The binder, a nanobody, covered a surface of an FCP1 homology domain-containing protein from the Patescibacteria group where a helix lay beside a tyrosine-bearing strand, with several lysines around the rim. Nothing was tested at the bench: all structures and effects on binding were computed.

Target sequence: MPKKILKVGFDLDGVILYNPARIVRPITSVIKRVLLHKKGLIFYYPKSHWEKTFWRILHLSSFITAPGLSDLVDLAKSGKIEAYIITARFDFLKNDFHSWIKKINGDKFLKGYYHNSKNEQPHIFKEKMIKKLNLDIYVEDNWDIVNYLEKKNFEDGNKQRKIVWIYNFFDRQIKYKDRFPILRSAIKMIRTNYLT

Starting nanobody sequence: DVQLVESGGGLVQPGGSLRLSCAASGRTSSIDTMGWFRQAPGKEREFIGAILLLFGRTYYAVSEKGRFTISRDNSKNTLYLQMNSLRPEDTAVYYCAAQEGLIKGGREGFFEYWGQGTLVTVSS

The two are predicted to dock like this:
């Protein structure tokens, strides 16, 4: 008999795709804290043509799939999970997102995919999509977003939703129970802890 | 924003065929999925099927029996629903709907944009 299928969401950059630009996120977080007086979690939106060009260049380095994508594809095709990709990339990067969805044959294994078409704050957009899709697990590389989502789960009394963190070299010292260095390790955890 | 306008509804005899159209206008480049729903009198709105615009792939509600076909005309941003072998129980208001992303499934809450609906009556 079929059982409840685990709903798992994945960030694109830093999770499905290797993304050296993850270095930029710690720098922008420091600037935000110093210059904006820490009024809560706010992500910078590039406004000028040069700023948008800089952001495009940063995302060009996301040109290789992460180790473990084949494991994710196998799980989703076998029906053991429902897989979603949720990217907070702003709307001017939509075509690059769509190109990646085609390159990984997303129509063959994904239950859904979402792009930040209204240029919402990334953490707000991701929280909204996690709730809309009623995700059981969400896999993210940005610590500020992981921390925000964990606080929201606690405030909402949601003890069952797990936020999984794919950490990088610069933030690896942060303690967190569900942290992994690459996608493959997170998929192994999902298989071991939820599917056996 | 995105506006959806359905057309092609009307009265048809049992066993007949009808093709509904849905014209999309506005920020249509933001739309990744378009689909059809219907609502019979006194019933909840029912998913019929959708097309994934990026891949050109269609999918249908599990209850769909193969009498309905979804297609589109890229040159006119128009979605179609071809309905064949119509029965009196197909009498409903038919709605066009769209998403800015993709969630496979037939929940109304997955669709952000809706048309006004077009009435289809199947009666002898």
């Amino acid at each position: 008999m079929p059982k409840k299928i685990l709903k798992v969401g994945f960030d694109l950059d830093g999770v499905i795709l290797y993304n050296p630009a993850r270095i930029v996120r710690p720098i922008t977080s420091v600037i935000k804290r110093v210059l904006l007086h820490k009024k809560g979690l706010i992500f910078y939106y590039p406004k000028s043509h040069w700023e948008k060009t800089f952001w495009r260049i940063l995302h060009l380095s996301s040109f290789i799939t992460a180790p473990g994508l084949s494991d994710l594809v196998d799980l989703a095709k076998s029906g053991k999970i429902e897989a979603y990709i949720i990217t907070a990339r702003f709307d001017f990067l939509k075509n690059d997102f769509h190109s990646w969805i085609k390159k990984i044959n997303g129509d063959k294994f994904l239950k859904g995919y979402y792009h930040n078409s209204k240029n919402e704050q990334p953490h707000i957009f991701k929280e909204k999509m996690i709730k809309k899709l009623n995700l059981d697990i969400y896999v993210e590389d940005n610590w500020d977003i992981v921390n925000y989502l964990e606080k929201k789960n606690f405030e909402d009394g949601n003890k069952q939703r797990k936020i999984v963190w794919i950490y990088n070299f610069f933030d690896r010292q942060i303690k967190y129970k569900d942290r992994f260095p690459i996608l493959r390790s997170a998929i192994k955890m999902i298989r071991t802890n939820y599917l056996t | 924003d995105v506006q959806l306008v359905e057309s092609g509804g009307g009265l048809v005899q049992p066993g007949g065929s009808l093709r509904l159209s849905c014209a999309a206008s506005g920020r249509t480049s933001s739309i990744d999925t378009m689909g059809w729903f219907r609502q019979a009198p006194g019933k909840e709105r029912e998913f019929i099927g959708a097309i994934l615009l990026l891949f050109g792939r269609t999918y249908y509600a599990v209850s769909e029996k193969g009498r309905f076909t979804i297609s589109r005309d890229n040159s006119k941003n128009t979605l179609y629903l071809q309905m064949n072998s119509l029965r009196p129980e197909d009498t409903a208001v038919y709605y066009c709907a769209a998403q800015e992303g993709l969630i496979k499934g037939g929940r109304e809450g997955f669709f952000e944009y809706w048309g006004q609906g077009t009435l289809v009556t199947v009666s002898s």

Residues were numbered sequentially along each chain, not by an antibody scheme. Each mutant was made from and compared with the reference, the best design up to that point, initially the starting nanobody.

L54I changed a CDR2 leucine that rested against the target's helical His98, Ile101 and Lys102. In this binder, L54I was predicted to reduce binding. Isoleucine kept His98 and reached target Tyr113 but lost Ile101 and Lys102, suggesting that branching nearer the backbone fitted the helix less well. Leucine stayed.

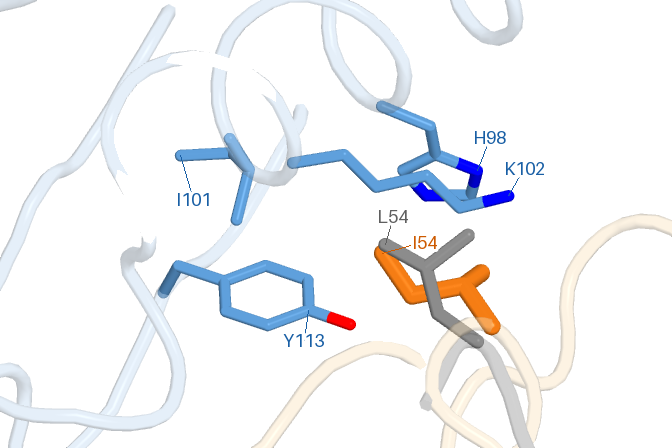
L54I with target His98, Ile101, Lys102 and Tyr113, showing the old side chain in gray, the new one in orange and target residues in blue. Dashes in these pictures mark polar contacts in a single prediction; some don't hold up in repeat predictions, and the text doesn't count them.

K104R replaced a CDR3 lysine that hydrogen-bonded to the backbone of target Asp107 and Leu110, and both leaned on Lys111 and paired backbones with it. For the K104R variant, the computed affinity held steady, and the reference was unchanged. Arginine, also long and positive, made the same contacts.

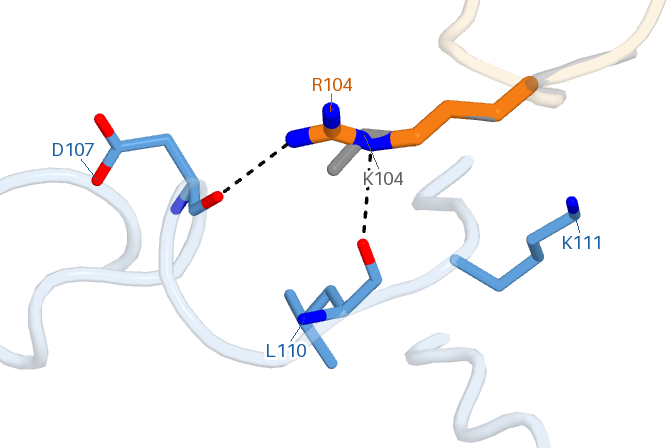
K104R beside target Asp107, Leu110 and Lys111.

L102Y altered a CDR3 leucine that lay on Gly112 and Tyr113 of the target strand, with backbone hydrogen bonds to Tyr113 and Tyr114. In the model, L102Y strongly favored binding to the target, and the mutant became the reference. Tyrosine kept the backbone pairing with Tyr113 and spread across Lys111 to Tyr113, while binder Leu52 also settled against Tyr113. A broad, flat ring probably covered this strand better, outweighing the loss of the Tyr114 bond and of binder Lys104's bonds to target Asp107 and Leu110.

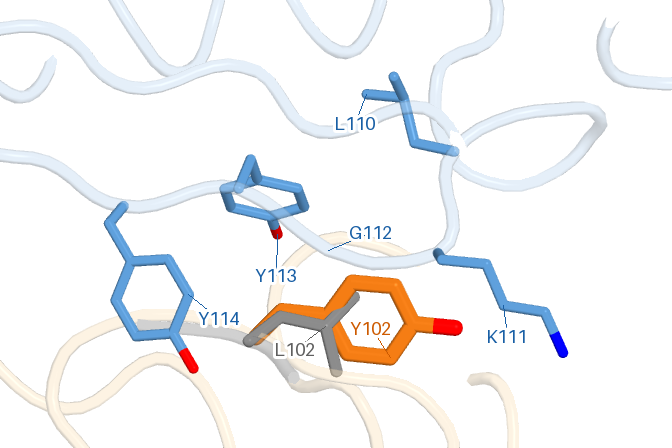
L102Y along the target stretch from Leu110 to Tyr114.

L52N put a polar amide in place of the CDR2 leucine now touching target Tyr113. In this binder, L52N boosted predicted binding and was carried forward. Asparagine hydrogen-bonded to Tyr113, and binder Leu54 gained contact with the same tyrosine. The likely benefit was that this partly polar, partly hydrophobic residue now had a partner of each kind.

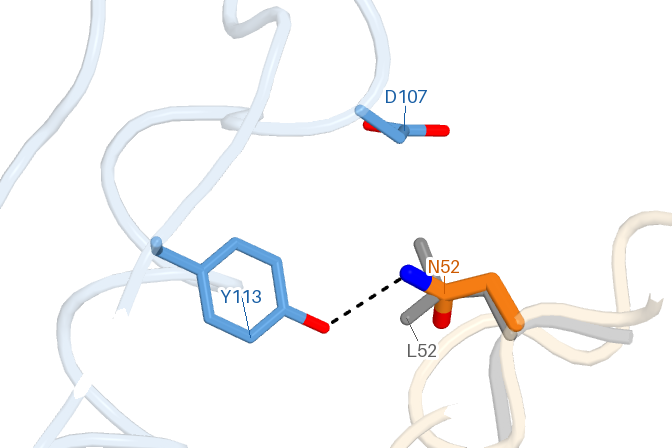
L52N with target Asp107 and Tyr113.

S29G removed the side chain of a CDR1 serine that only grazed target Lys94. The modelled affinity of the S29G variant stayed about level, so serine remained. Glycine grazed Lys94 too, implying that the hydroxyl contributed little.

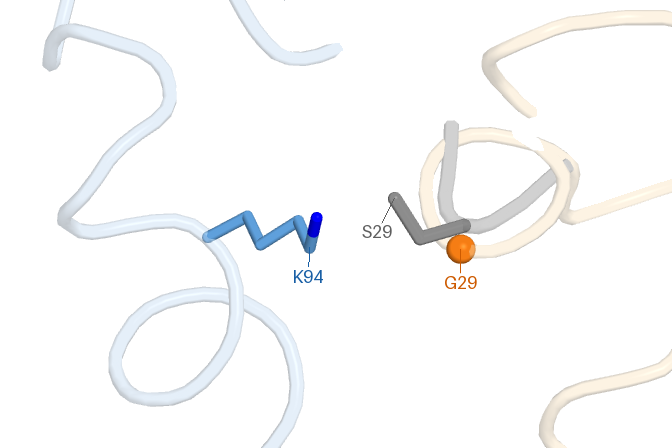
S29G near target Lys94.

S29R placed a long, positive side chain at that same marginal contact with target Lys94. The substitution had a neutral predicted influence on binding and was not kept. Arginine formed a salt bridge with target Asp91 and a hydrogen bond to its backbone, while Lys94 gained bonds to the binder backbone at positions 29 and 30 and a salt bridge to binder Asp32. The cost of displacing water from these polar groups may have cancelled their benefit.

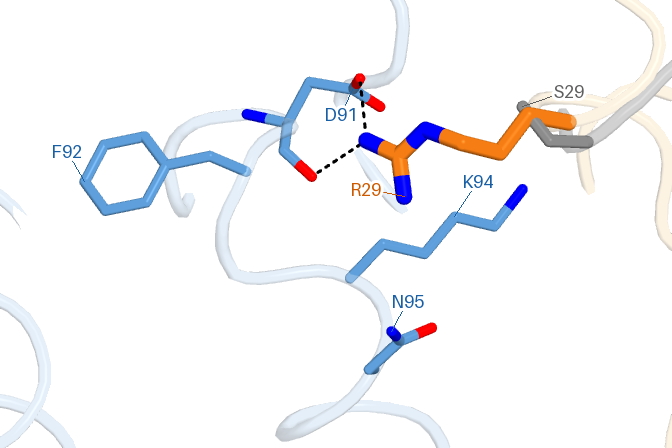
S29R among target Asp91, Phe92, Lys94 and Asn95.

G105D introduced an acid at a CDR3 glycine that had no lasting contact with the target. In this binder, G105D was computed to boost binding, and it joined the reference. Aspartate found no stable partner on the target either, but nearby contacts shifted. Binder Gln99 hydrogen-bonded to target Tyr114, binder Glu100 pressed against Ser117, binder Ile103 traded Tyr114 and Leu133 for Tyr84, and binder Lys104 stopped leaning on Lys111. The effect was presumably indirect, through a less flexible loop or a general attraction to the lysine-rich surface.

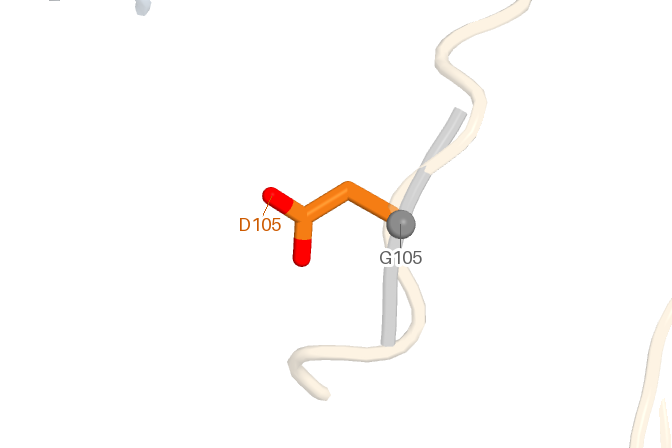
G105D, with no target residue close enough to be drawn.

Y102W enlarged the CDR3 ring that sat on target Gly112 and Tyr113. For the Y102W variant, the expected affinity held steady, and tyrosine was retained. Tryptophan preserved the backbone pairing and also reached target Leu110 and Lys111, so the site apparently had room for extra bulk without rewarding it.

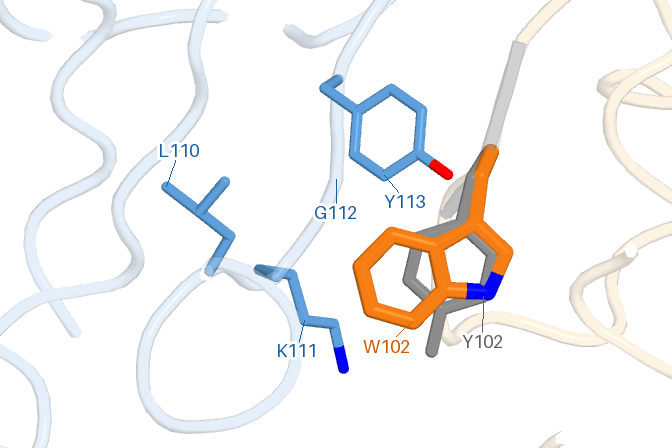
Y102W with target Leu110, Lys111, Gly112 and Tyr113.

F110Y added a hydroxyl to the CDR3 phenylalanine lying against target Lys132. Its modelled influence on binding was neutral, leaving the reference as it was. Tyrosine only brushed target Tyr114, Lys132 and Leu133, which suggested that close contact with Lys132 was not essential.

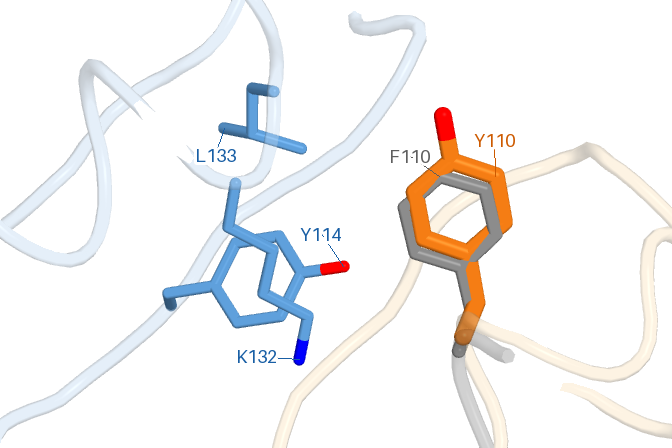
F110Y near target Tyr114, Lys132 and Leu133.

R57E reversed the charge of a CDR2 arginine that touched and formed a salt bridge with target Asp107, but also lay near the positive Lys108. In this binder, R57E did not appreciably alter predicted binding, and arginine stayed. Glutamate lost the bridge and sat near the negative Asp107. Elsewhere, binder Arg27 bonded to the backbone of target Ser117, and binder Tyr102 slipped off Gly112. With target charges of both signs adjacent, perhaps neither charge held a net advantage.

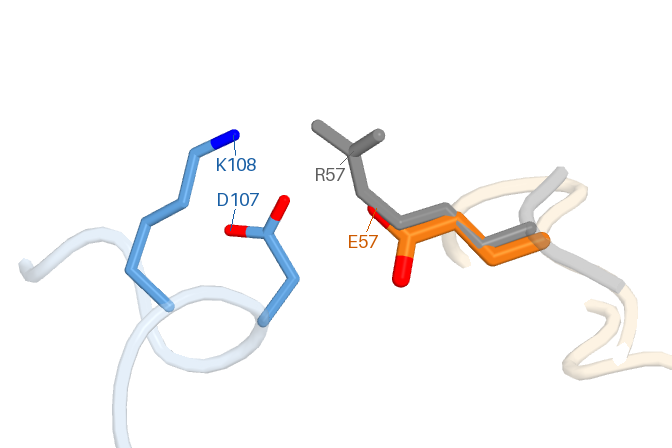
R57E beside target Asp107 and Lys108.

S29F put an aromatic ring where the CDR1 serine skimmed target Lys94. For the S29F variant, the computed affinity was essentially unchanged, and the substitution was set aside. Phenylalanine lay against target Asp91, and Lys94 gained the same bonds as with S29R, while binder Arg27 bonded to target Ser117 and binder Glu100 loosened against it. Added contacts around position 29 again seemed to count for little.

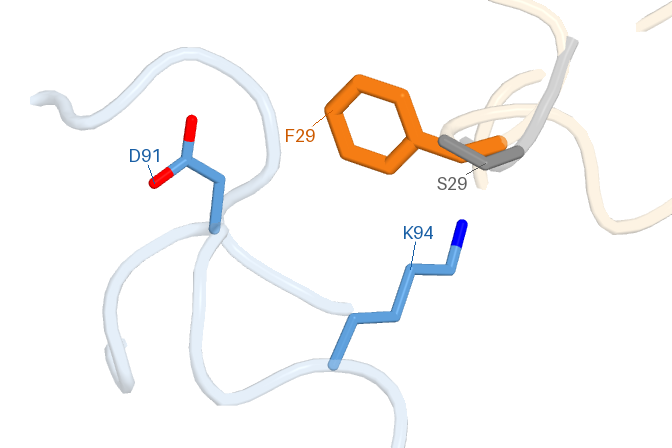
S29F with target Asp91 and Lys94.

G109L gave a hydrophobic side chain to a CDR3 glycine with no persistent target contact. It was predicted to have a neutral influence on binding, so glycine remained. Leucine just reached target Lys132, probably burying too little surface to matter.

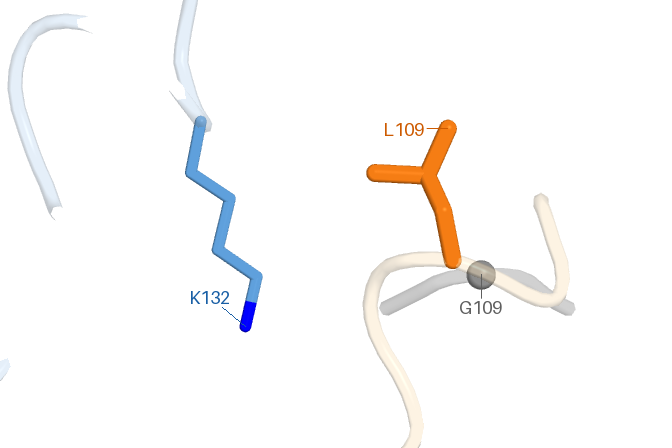
G109L near target Lys132.

E100T shortened and neutralized a CDR3 glutamate that touched and hydrogen-bonded to target Ser117 and formed a salt bridge with Lys118. In this binder, E100T left modelled binding about the same and was not adopted. Threonine kept both Ser117 contacts. The lost bridge may have been offset, since binder Arg27 no longer sat near the like-charged Lys118 and binder Ser30 bonded to target Asp91.

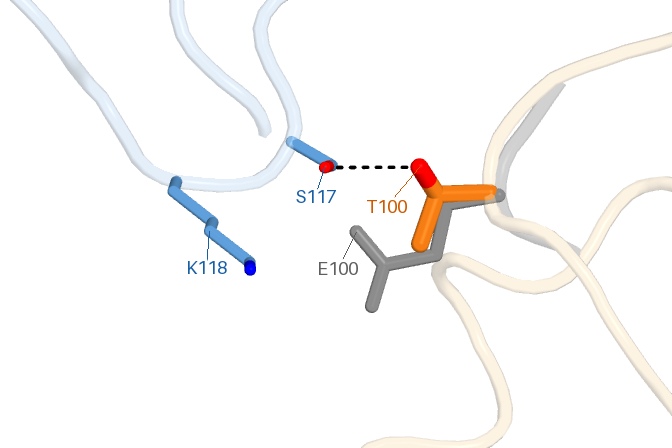
E100T beside target Ser117 and Lys118.

Y102F removed the hydroxyl from the CDR3 tyrosine covering target Gly112 and Tyr113. For the Y102F variant, the predicted affinity held steady, and the reference stood. Phenylalanine reproduced the contacts. With all three aromatics performing alike, the earlier gain over leucine most likely came from the ring itself.

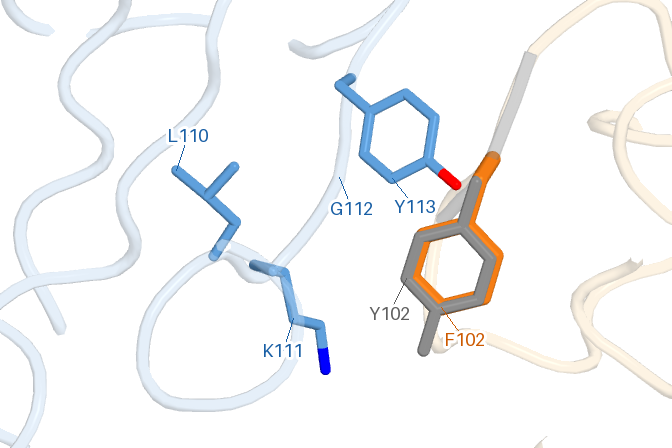
Y102F along the target stretch from Leu110 to Tyr113.

F110L exchanged the CDR3 ring resting on target Lys132 for a smaller, aliphatic side chain. In the model, F110L disfavored binding to the target, and it was dropped. Leucine still lay against Lys132, while binder Ile103 shifted from target Lys111 to Tyr114. The direct contact did not explain the decline. Since tyrosine was tolerated, a ring here may have supported the shape of the loop.

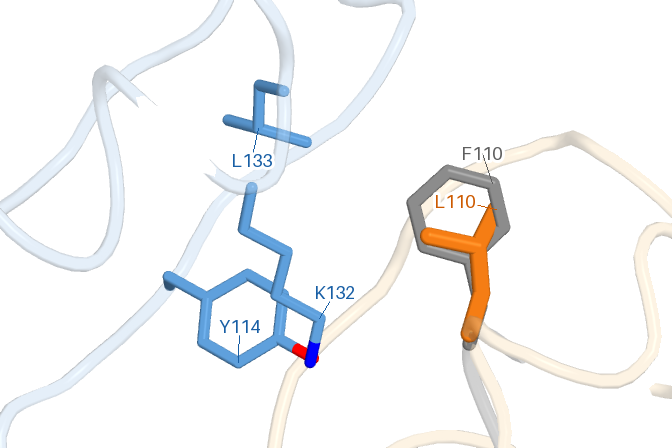
F110L with target Tyr114, Lys132 and Leu133.

I103P replaced the CDR3 isoleucine nestled against target Tyr84 and Lys111. In this binder, I103P was predicted to reduce binding, so isoleucine stayed. Proline lost Tyr84 and made only glancing contact with target Lys111, Gly112 and Tyr114. The changes reached the helix, where target His98 exchanged binder Asp32 for Tyr102, Asp32 paired with target Lys94, and binder Leu54 left Ile101. Lost hydrophobic contact and a constrained backbone were both plausible causes.

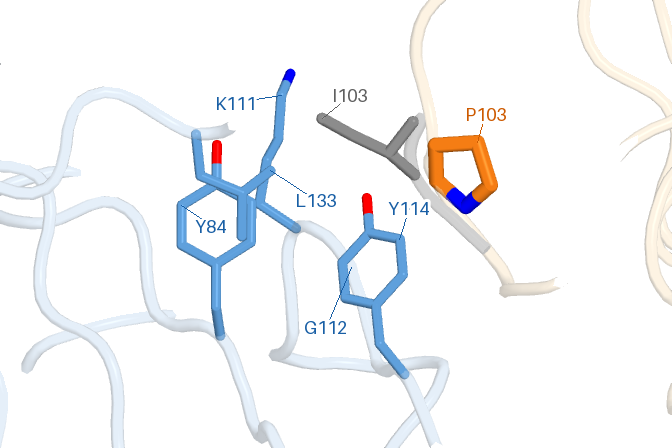
I103P among target Tyr84, Lys111, Gly112, Tyr114 and Leu133.

S29Q put a longer, neutral amide at the CDR1 serine on the fringe of target Lys94. The computed affinity of the S29Q variant hardly moved, and serine was kept. Glutamine bonded to Lys94 only through its backbone, consistent with a position indifferent to its side chain.

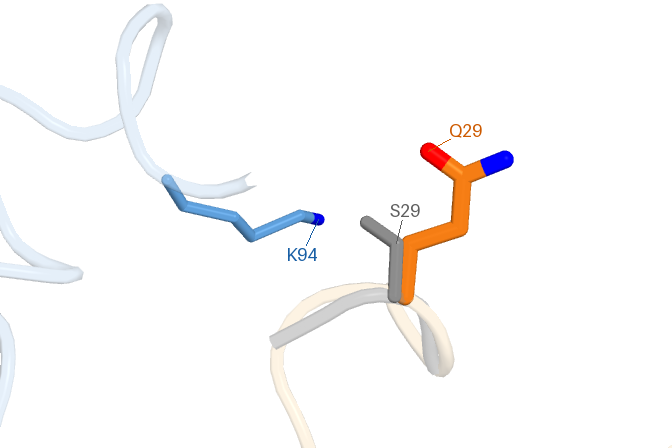
S29Q near target Lys94.

The best design overall was L52N+L102Y+G105D. It was predicted to bind far better than the starting nanobody, and its interface was modelled with confidence.

Final nanobody sequence: DVQLVESGGGLVQPGGSLRLSCAASGRTSSIDTMGWFRQAPGKEREFIGAINLLFGRTYYAVSEKGRFTISRDNSKNTLYLQMNSLRPEDTAVYYCAAQEGYIKDGREGFFEYWGQGTLVTVSS

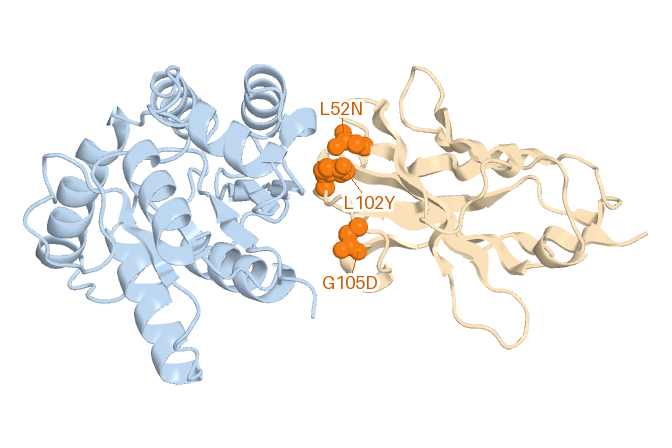
The whole final complex, with the target in pale blue, the binder in pale orange and the side chains of L52N+L102Y+G105D as orange spheres.

Against this target, the predictions favored above all an aromatic residue at binder position 102, lying over target Gly112 and Tyr113, with CDR3 pairing its backbone to Tyr113 and Lys111. They also favored a hydrogen-bonding asparagine over leucine at 52, leucine at 54 against the target helix, isoleucine at 103 against target Tyr84, aspartate over glycine at 105, and an aromatic ring at 110. Binder positions 29, 57, 100, 104 and 109 accepted the substitutions tried without predicted gain or loss, even when salt bridges were made or broken. The choices to avoid, by these predictions, were isoleucine at 54, proline at 103, and leucine in place of the ring at 102 or 110.